The starting design is a 67-residue minibinder that lays its second helix and its C-terminal loop against an rRNA adenine N-6-methyltransferase family protein from Nocardia. All structures and binding outcomes here come from computation, not experiment.

Target sequence: MLTQREFARKHSGDYGRWSKLTVTHWPWVSMTLGEVVTRSSFHPVPRVDAAVLRLCRRARPLLPDAAEADYRRLVELGFSGLGGSVAASLRREFAAGAVRRACTAAGIADGVPVGHVPPDAWTSLYRMLL

Starting binder: MTPEEIAAKKAELLDLVAQAKKYDPQSPEYNDYFEQILDAWAILTKAMPDGKFDIDKEQKGPFFNPK

Backbone model:
Amino acid sequence: MLTQREFARKHSGDYGRWSKLTVTHWPWVSMTLGEVVTRSSFHPVPRVDAAVLRLCRRARPLLPDAAEADYRRLVELGFSGLGGSVAASLRREFAAGAVRRACTAAGIADGVPVGHVPPDAWTSLYRMLL
Amino acid sequence: MTPEEIAAKKAELLDLVAQAKKYDPQSPEYNDYFEQILDAWAILTKAMPDGKFDIDKEQKGPFFNPK
Repeated sequence: MLTQREFARKHSGDYGRWSKLTVTHWPWVSMTLGEVVTRSSFHPVPRVDAAVLRLCRRARPLLPDAAEADYRRLVELGFSGLGGSVAASLRREFAAGAVRRACTAAGIADGVPVGHVPPDAWTSLYRMLL
Repeated sequence: MTPEEIAAKKAELLDLVAQAKKYDPQSPEYNDYFEQILDAWAILTKAMPDGKFDIDKEQKGPFFNPK
């Protein structure tokens, strides 16, 4: 999917940050940064370069389809910001000990911004908490 | 899905793309349309014989407004 370069970077994790949308869909859809297309390739010439946001439905989903509702709820809770950290937000619905163990197993450092948590850490959190 | 249902979902996706192009790609409105496009795309990929659906080929051009 050909889009603005910054949109493609935002949803592909190009600079070490992942959007809620990317994390939410990651177990079933990979979103990766593809080729940059210079703005001179278009008529009219846009103000910014384009890039391919590569969307691929996973042949082998990282979580079963039955997990989708609970996984989406977990991601929504983590991205809510209610506690000021991923761990604090999750403690709204999960026991503090369980959250601490799950974050440690997923490699999630204390105080990390939620967008810096890679998508594979979210699948680890699901498996530990749900 | 029947061929008619596939054609309707394809038309829905392309209309969502046209609506999204009216907004700044950094806007909340664009992000809302993108989520709906992704949902429709996921349905179409499951219904296609090869499991693929190329948005750019179907709507002829980039997903964003070049201006």

On the binder's helix 2, Phe34 rests on target Met1, Phe7, His11, Leu21 and Leu53, while Leu38 and Trp41 cover the adjoining, largely hydrophobic surface around target Leu55. In the binder's tail, Phe63 forms a backbone hydrogen bond with target Leu2, and Phe64 contacts target Thr3, Gln4, Phe42, Pro46 and Ala50. Each trial changes the working design, meaning the best binder so far, and is compared with it.

Trial 1. What does p.Pro25Thr do in the loop before helix 2?

Result: Predicted binding is essentially unchanged, and the change is not kept. Proline lies against target Gln4, and threonine retains that contact while adding a hydrogen bond. The new bond may do little more than replace bonds to water.

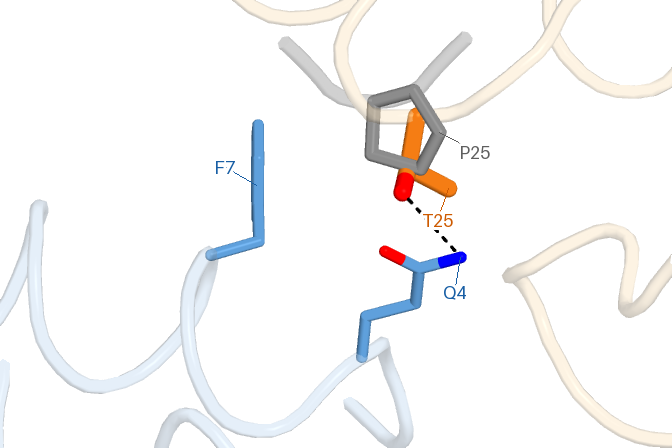
The p.Pro25Thr site, with the old side chain gray, the new one orange, and target Gln4 and Phe7 blue. Each close-up shows one of several predicted models, with close polar atoms joined by dashes; some don't hold up in repeat predictions, and the text doesn't count them.

Trial 2. How does p.Phe63Met/p.Pro66Ile fare in the tail?

Result: It comes out ahead in the prediction and becomes the working design. Binder Met63 preserves the contact with target Met1 and the backbone bond to target Leu2. Where proline met only target Pro46, isoleucine also reaches Phe42 and Pro44. Binder Ile55 and Asp56 gain interactions with target Met1. Broader nonpolar coverage is a plausible cause, though neither change is tested alone.

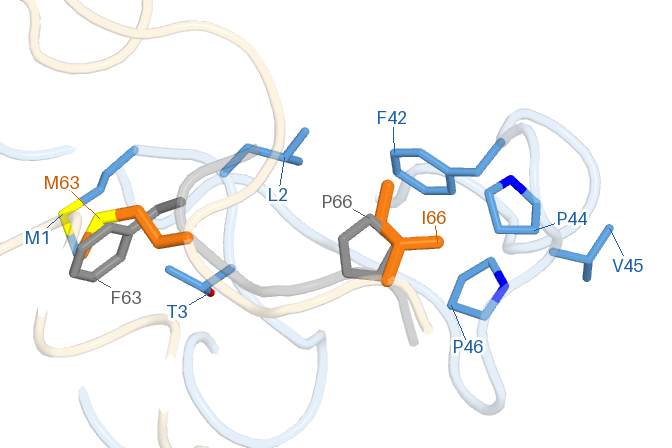
The changes p.Phe63Met/p.Pro66Ile beside target Met1, Leu2, Phe42, Pro44 and Pro46.

Trial 3. What follows from lengthening an acidic side chain on helix 3 with p.Asp56Glu?

Result: Predicted binding is reduced. Aspartate hydrogen-bonds to the backbone of target Met1 and Leu2, whereas glutamate merely leans on Leu2. The extra methylene probably carries the carboxylate out of bonding position.

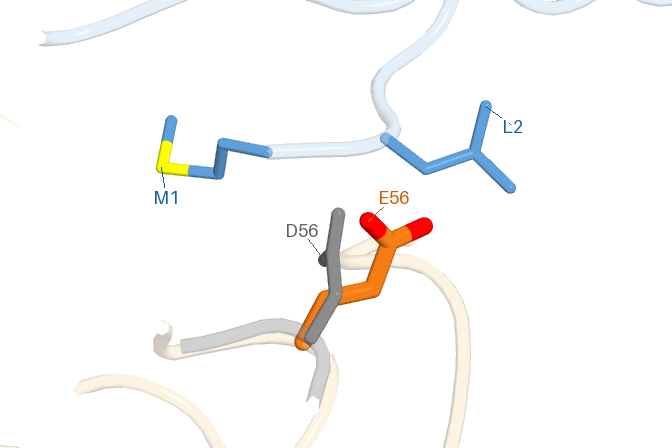
The change p.Asp56Glu next to target Met1 and Leu2.

Trial 4. What is the effect of p.Phe34Leu/p.Thr45Tyr on helix 2?

Result: The pair comes out about level in the prediction and is set aside. The binder shifts, and its Leu34 keeps target Met1 and Phe7, adds Thr3, and loses His11, Leu21 and Leu53. Binder position 45 moves from target Arg57 to Leu55 and Cys56. Gains and losses may cancel.

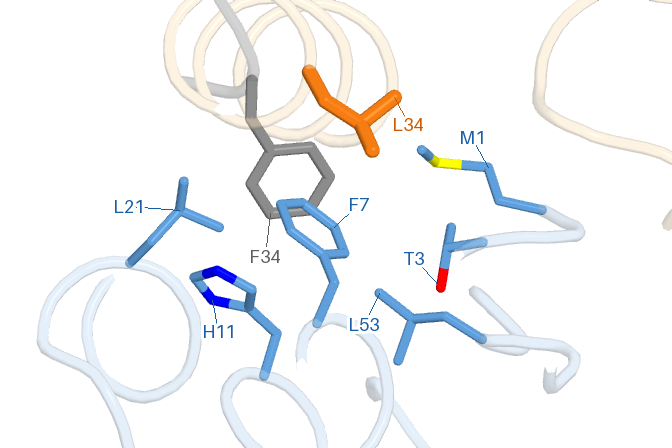
The change p.Phe34Leu among target Met1, Thr3, Phe7, His11, Leu21 and Leu53.

Trial 5. How does the tail respond to p.Phe64Thr/p.Ile66Leu?

Result: The pair is expected to hurt binding. Binder Phe64 covers target Thr3, Gln4 and Ala50, but the small, polar threonine finds no lasting partner. Binder Leu66 keeps target Phe42 and trades Pro44 and Pro46 for Ser41. Either loss of packing could be responsible.

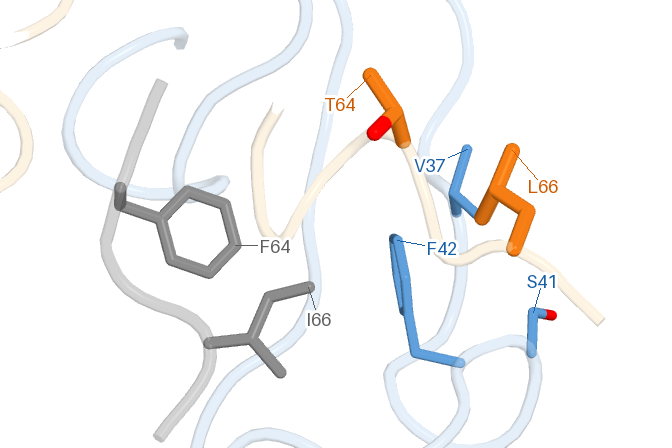
The changes p.Phe64Thr/p.Ile66Leu near target Val37, Ser41 and Phe42, with the old binder overlaid on the new pose.

Trial 6. What happens with p.Pro62Asn/p.Met63Glu in the same loop?

Result: The predicted effect is negative. In the working design, Pro62 touches target Leu2 and Phe42, and Met63 touches target Met1. Polar replacements probably suit these greasy partners poorly, but the variant cannot be placed reliably, so its contacts are unknown.

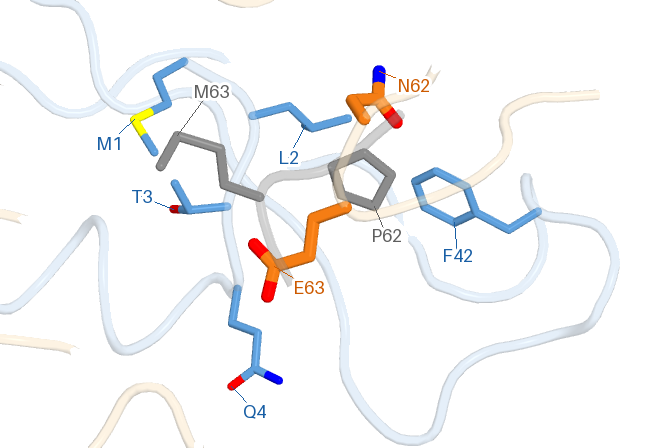
The changes p.Pro62Asn/p.Met63Glu with target Met1, Leu2 and Phe42.

Trial 7. Where does p.Leu38His/p.Phe64Trp leave the design?

Result: It comes out far behind in the prediction. Binder Leu38 sits against target Leu21, His25, Met31 and Leu55, a mostly nonpolar patch that may disfavor a polar ring. Tryptophan may also be too bulky beside target Thr3, Gln4 and Ala50. No dependable structure is available to check either idea.

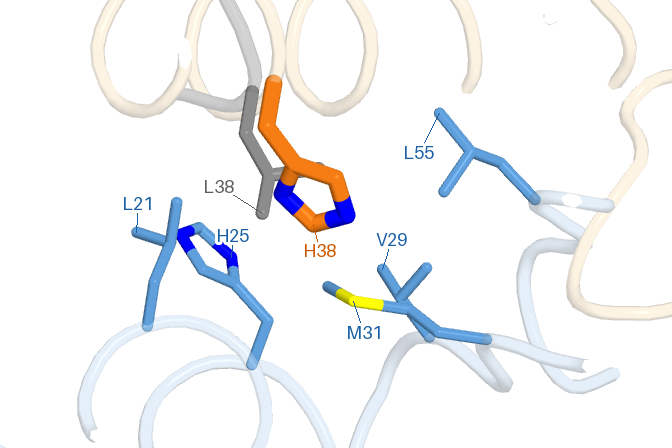
The change p.Leu38His, overlaid on the earlier pose, with target Leu21, His25, Met31 and Leu55.

Trial 8. What comes of two loop changes, p.Gly51Asp/p.Met63Ile?

Result: They are predicted to destabilize the complex. Binder Gly51 only grazes target Arg57, while binder Met63 lies on target Met1 and pairs with the Leu2 backbone. The variant's placement is uncertain, and contacts do not reveal which change matters.

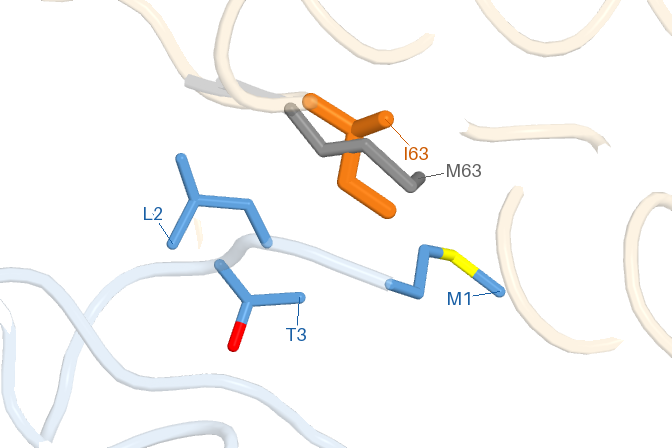
The change p.Met63Ile alongside target Met1, Leu2 and Thr3.

Trial 9. What does p.Phe34Met/p.Ala40Val do on helix 2?

Result: Predicted binding is greatly improved, making this the working design. Binder Met34 touches only target Thr3 and Phe7, and position 40 has no consistent target contact before or after. The binder repositions, however: its Pro25 backbone and Gln26 hydrogen-bond to target Gln4, and its Glu35 forms a salt bridge with target Lys10. Flexible methionine may allow this seating, but valine could contribute indirectly. Removing the ring is no guarantee, since the leucine variant in trial 4 only ties.

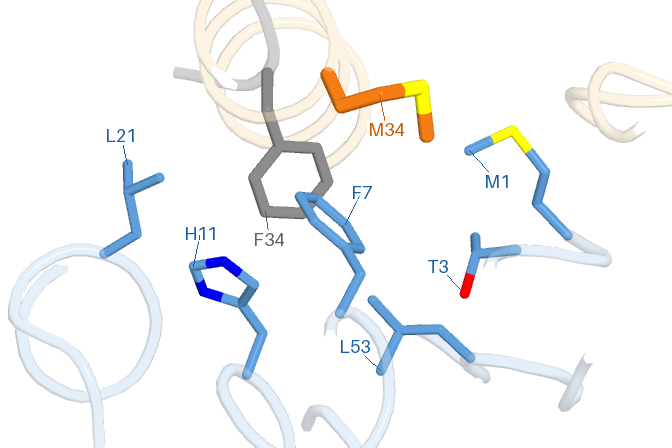
The change p.Phe34Met among target Met1, Thr3, Phe7, His11, Leu21 and Leu53.

Trial 10. How does p.Lys46Glu/p.Asp56Ile fare?

Result: The predicted effect is strongly negative. Binder Lys46, on helix 2, now rests on target Trp28 and forms salt bridges with target Asp65 and Glu68, which would probably repel glutamate. Binder Asp56 now only brushes target Met1 and Leu2. Charge reversal is a reasonable suspect, but it is not isolated and the variant has no trustworthy pose.

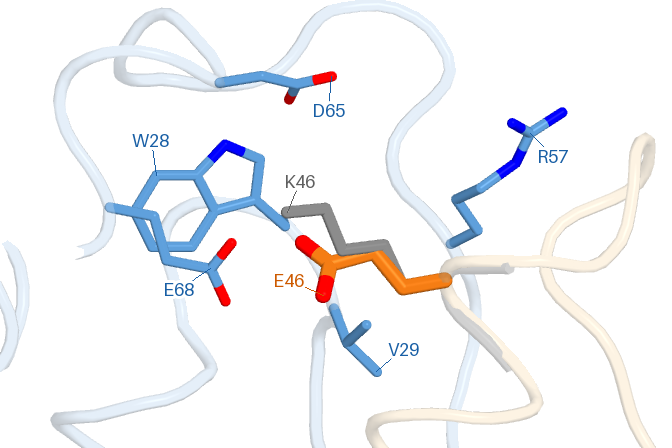
The change p.Lys46Glu, superimposed on the earlier pose, near target Trp28, Arg57, Asp65 and Glu68.

Trial 11. What is the outcome of p.Met63Glu/p.Lys67Arg in the tail?

Result: The variant comes out behind in the prediction. Glutamate gives up methionine's contact with target Met1, and the terminal arginine only skims target Phe42, where lysine had no regular partner. Binder Gln26 also loses its hydrogen bond to target Gln4. As in trial 6, a charge at position 63 seems a poor match.

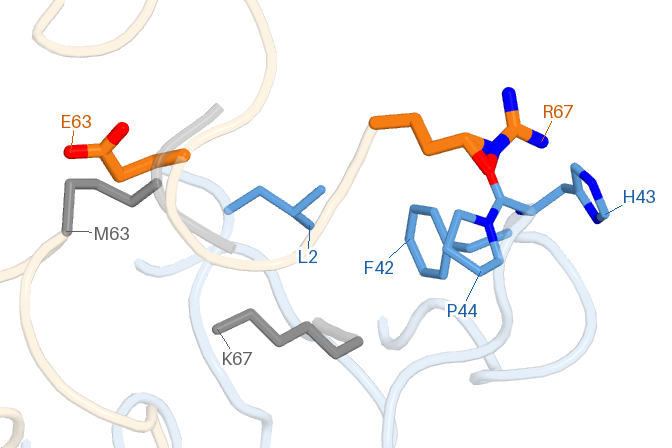
The changes p.Met63Glu/p.Lys67Arg near target Leu2 and Phe42, with the old binder overlaid on the new pose.

Trial 12. How does helix 2 take p.Leu38Lys/p.Asp39Gln?

Result: Predicted binding is sharply reduced. Binder Leu38 is now surrounded by target Phe7, His11, Leu21, Met31, Leu53 and Leu55, and binder Asp39 hydrogen-bonds to target His25. The variant's position is unresolved, but burying a charge in that pocket would likely be costly, and the hydrogen bond may suffer too.

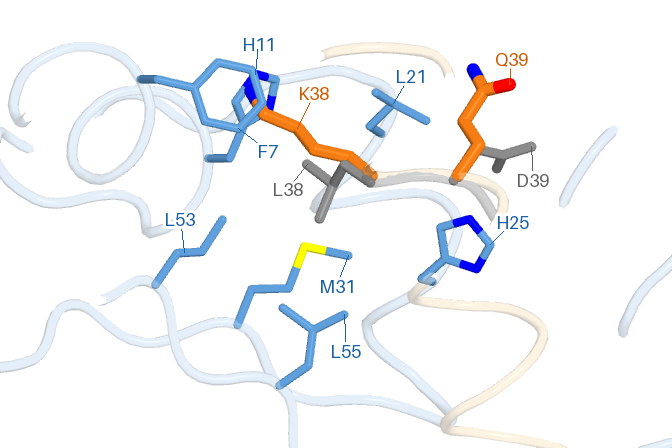
The changes p.Leu38Lys/p.Asp39Gln, placed on the earlier pose, with target Phe7, Leu21, His25, Met31 and Leu55.

Trial 13. What does adding one methyl group through p.Gly51Ala do?

Result: It is predicted to destabilize the complex severely. Glycine's faint contact with target Arg57 does not explain this, and the variant yields no reliable arrangement. The loop may need a backbone conformation or a tight fit that only glycine allows, which would also agree with trial 8.

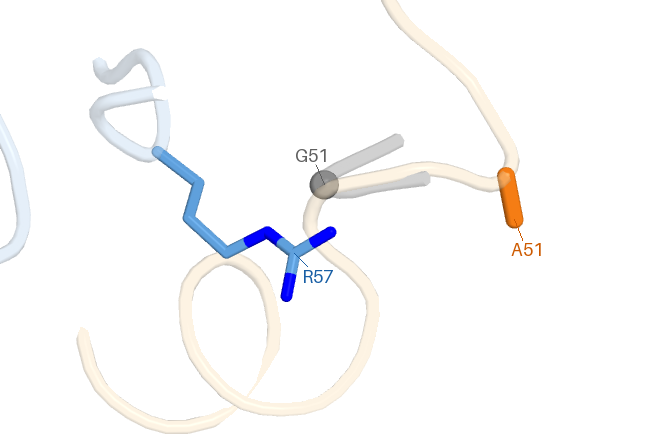
The change p.Gly51Ala, overlaid on the earlier pose, beside target Arg57.

Trial 14. What follows from p.Asp24Tyr/p.Leu38Gln?

Result: The pair is expected to hurt binding badly. Binder Asp24, in a loop, has only marginal contact with target Arg47, while binder Leu38 fills the hydrophobic pocket. An amide there may lack hydrogen-bond partners, although the new contacts are uncertain and tyrosine may share the blame.

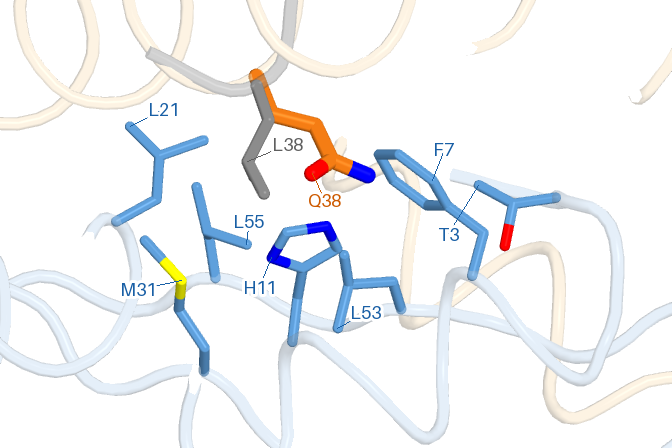
The change p.Leu38Gln, set onto the earlier pose, among target Phe7, His11, Leu21, Met31 and Leu55.

Trial 15. How does p.Leu38Met/p.Gly51Ala compare?

Result: It falls far behind in the prediction. No convincing pose shows whether methionine can take over leucine's pocket. Since p.Gly51Ala causes a large predicted loss by itself, this trial says little about methionine.

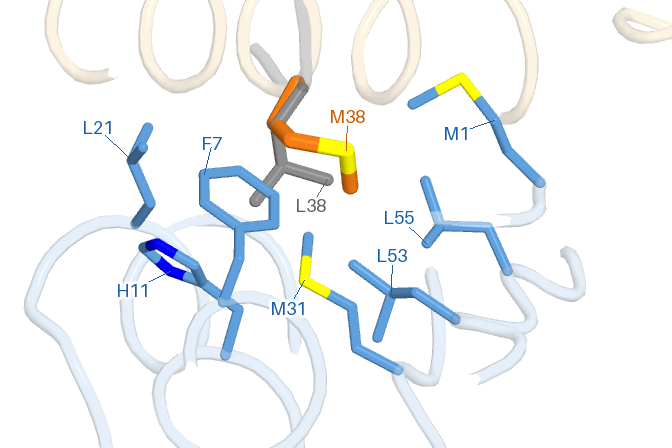
The change p.Leu38Met, overlaid on the earlier pose, among target Phe7, Leu21, Met31, Leu53 and Leu55.

Trial 16. What happens when p.Lys46Arg swaps one basic residue for another?

Result: The change is predicted to stabilize the complex and joins the working design. Arginine retains lysine's contact with target Trp28 and its salt bridges to target Asp65 and Glu68. It adds packing and a backbone hydrogen bond with target Arg57, though binder Met34 and Thr45 shed some contacts. Its longer reach and flat guanidinium group probably fit this site better while preserving the charge.

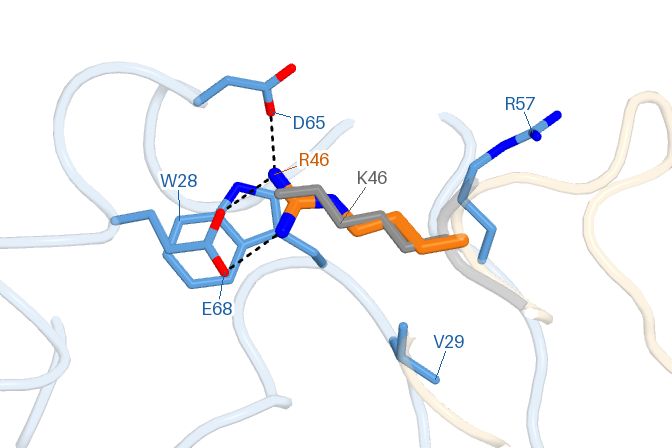
The change p.Lys46Arg with target Trp28, Arg57, Asp65 and Glu68.

Trial 17. What is the effect of p.Asn31Gly/p.Asn65Pro?

Result: Predicted binding is reduced. Binder position 31 loses a glancing contact with target Phe7, while the previously unengaged position 65 now meets target Gln4. The contacts offer no clear explanation. Glycine may loosen helix 2, or proline may strain the tail.

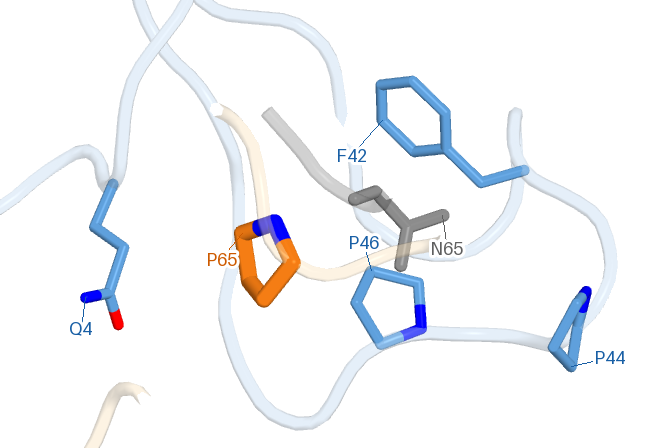
The change p.Asn65Pro near target Gln4, Phe42, Pro44 and Pro46.

Trial 18. How does p.Phe64Arg fare in the tail?

Result: The predicted effect is negative. Phenylalanine nestles among target Leu2, Thr3, Gln4, Phe42, Pro46 and Ala50, whereas arginine scarcely reaches target Phe42 and Pro44. Binder Met63 also loses target Met1. A charged, flexible side chain apparently cannot replace the ring's packing.

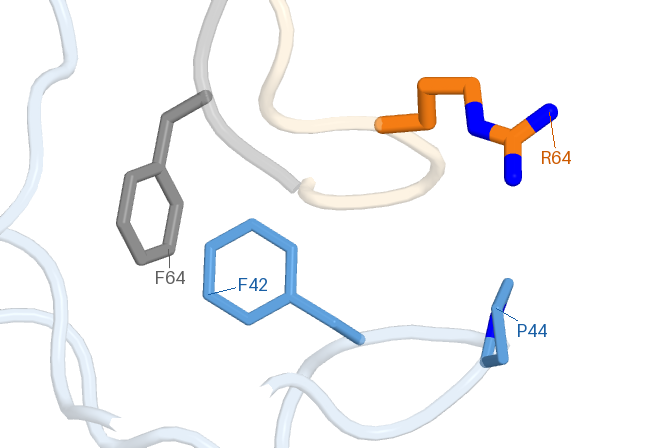
The change p.Phe64Arg near target Phe42 and Pro44, with the old binder overlaid on the new pose.

The best design overall carries p.Phe34Met/p.Ala40Val/p.Lys46Arg/p.Phe63Met/p.Pro66Ile, accumulated in trials 2, 9 and 16. It comes out far ahead of the start in the prediction, with a confidently modelled interface.

Final binder: MTPEEIAAKKAELLDLVAQAKKYDPQSPEYNDYMEQILDVWAILTRAMPDGKFDIDKEQKGPMFNIK

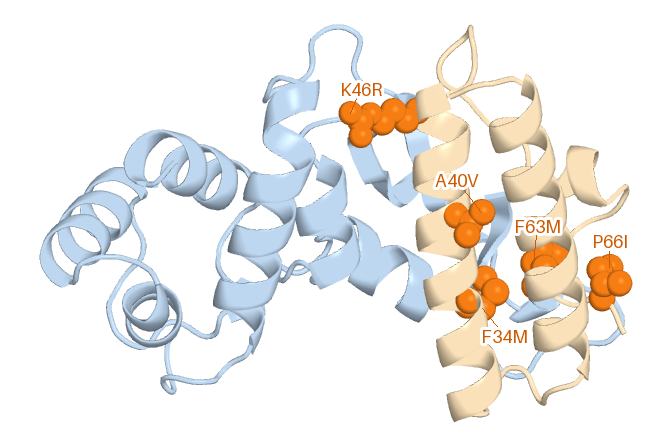
The whole final complex, with the target pale blue, the binder pale orange, and side chains that differ from the start as orange spheres.

For this target, the predictions favor two hydrophobic anchors on the binder: leucine at 38, in the pocket lined by target Phe7, Leu21, Met31 and Leu55, and phenylalanine at 64, between the target's N-terminal strand and its Phe42 and Pro46. They favor a positive residue at binder position 46, arginine over lysine, facing target Asp65 and Glu68. They also favor glycine at 51, whose backbone bonds to target Arg57 in the final model. Around these, binder Asp24, Gln26, Glu35 and Asp39 make polar links to target Arg47, Gln4, Lys10 and His25, respectively. Binder Met34 with Val40, and Met63 with Ile66, are supported only as pairs.

Single changes argue against alanine at binder position 51, arginine at 64 and, in the earlier pose, glutamate at 56. With less certainty, because the changes come in pairs, the predictions also disfavor polar or charged residues at 38, acidic residues at 46, 51 or 63, and threonine or tryptophan at 64.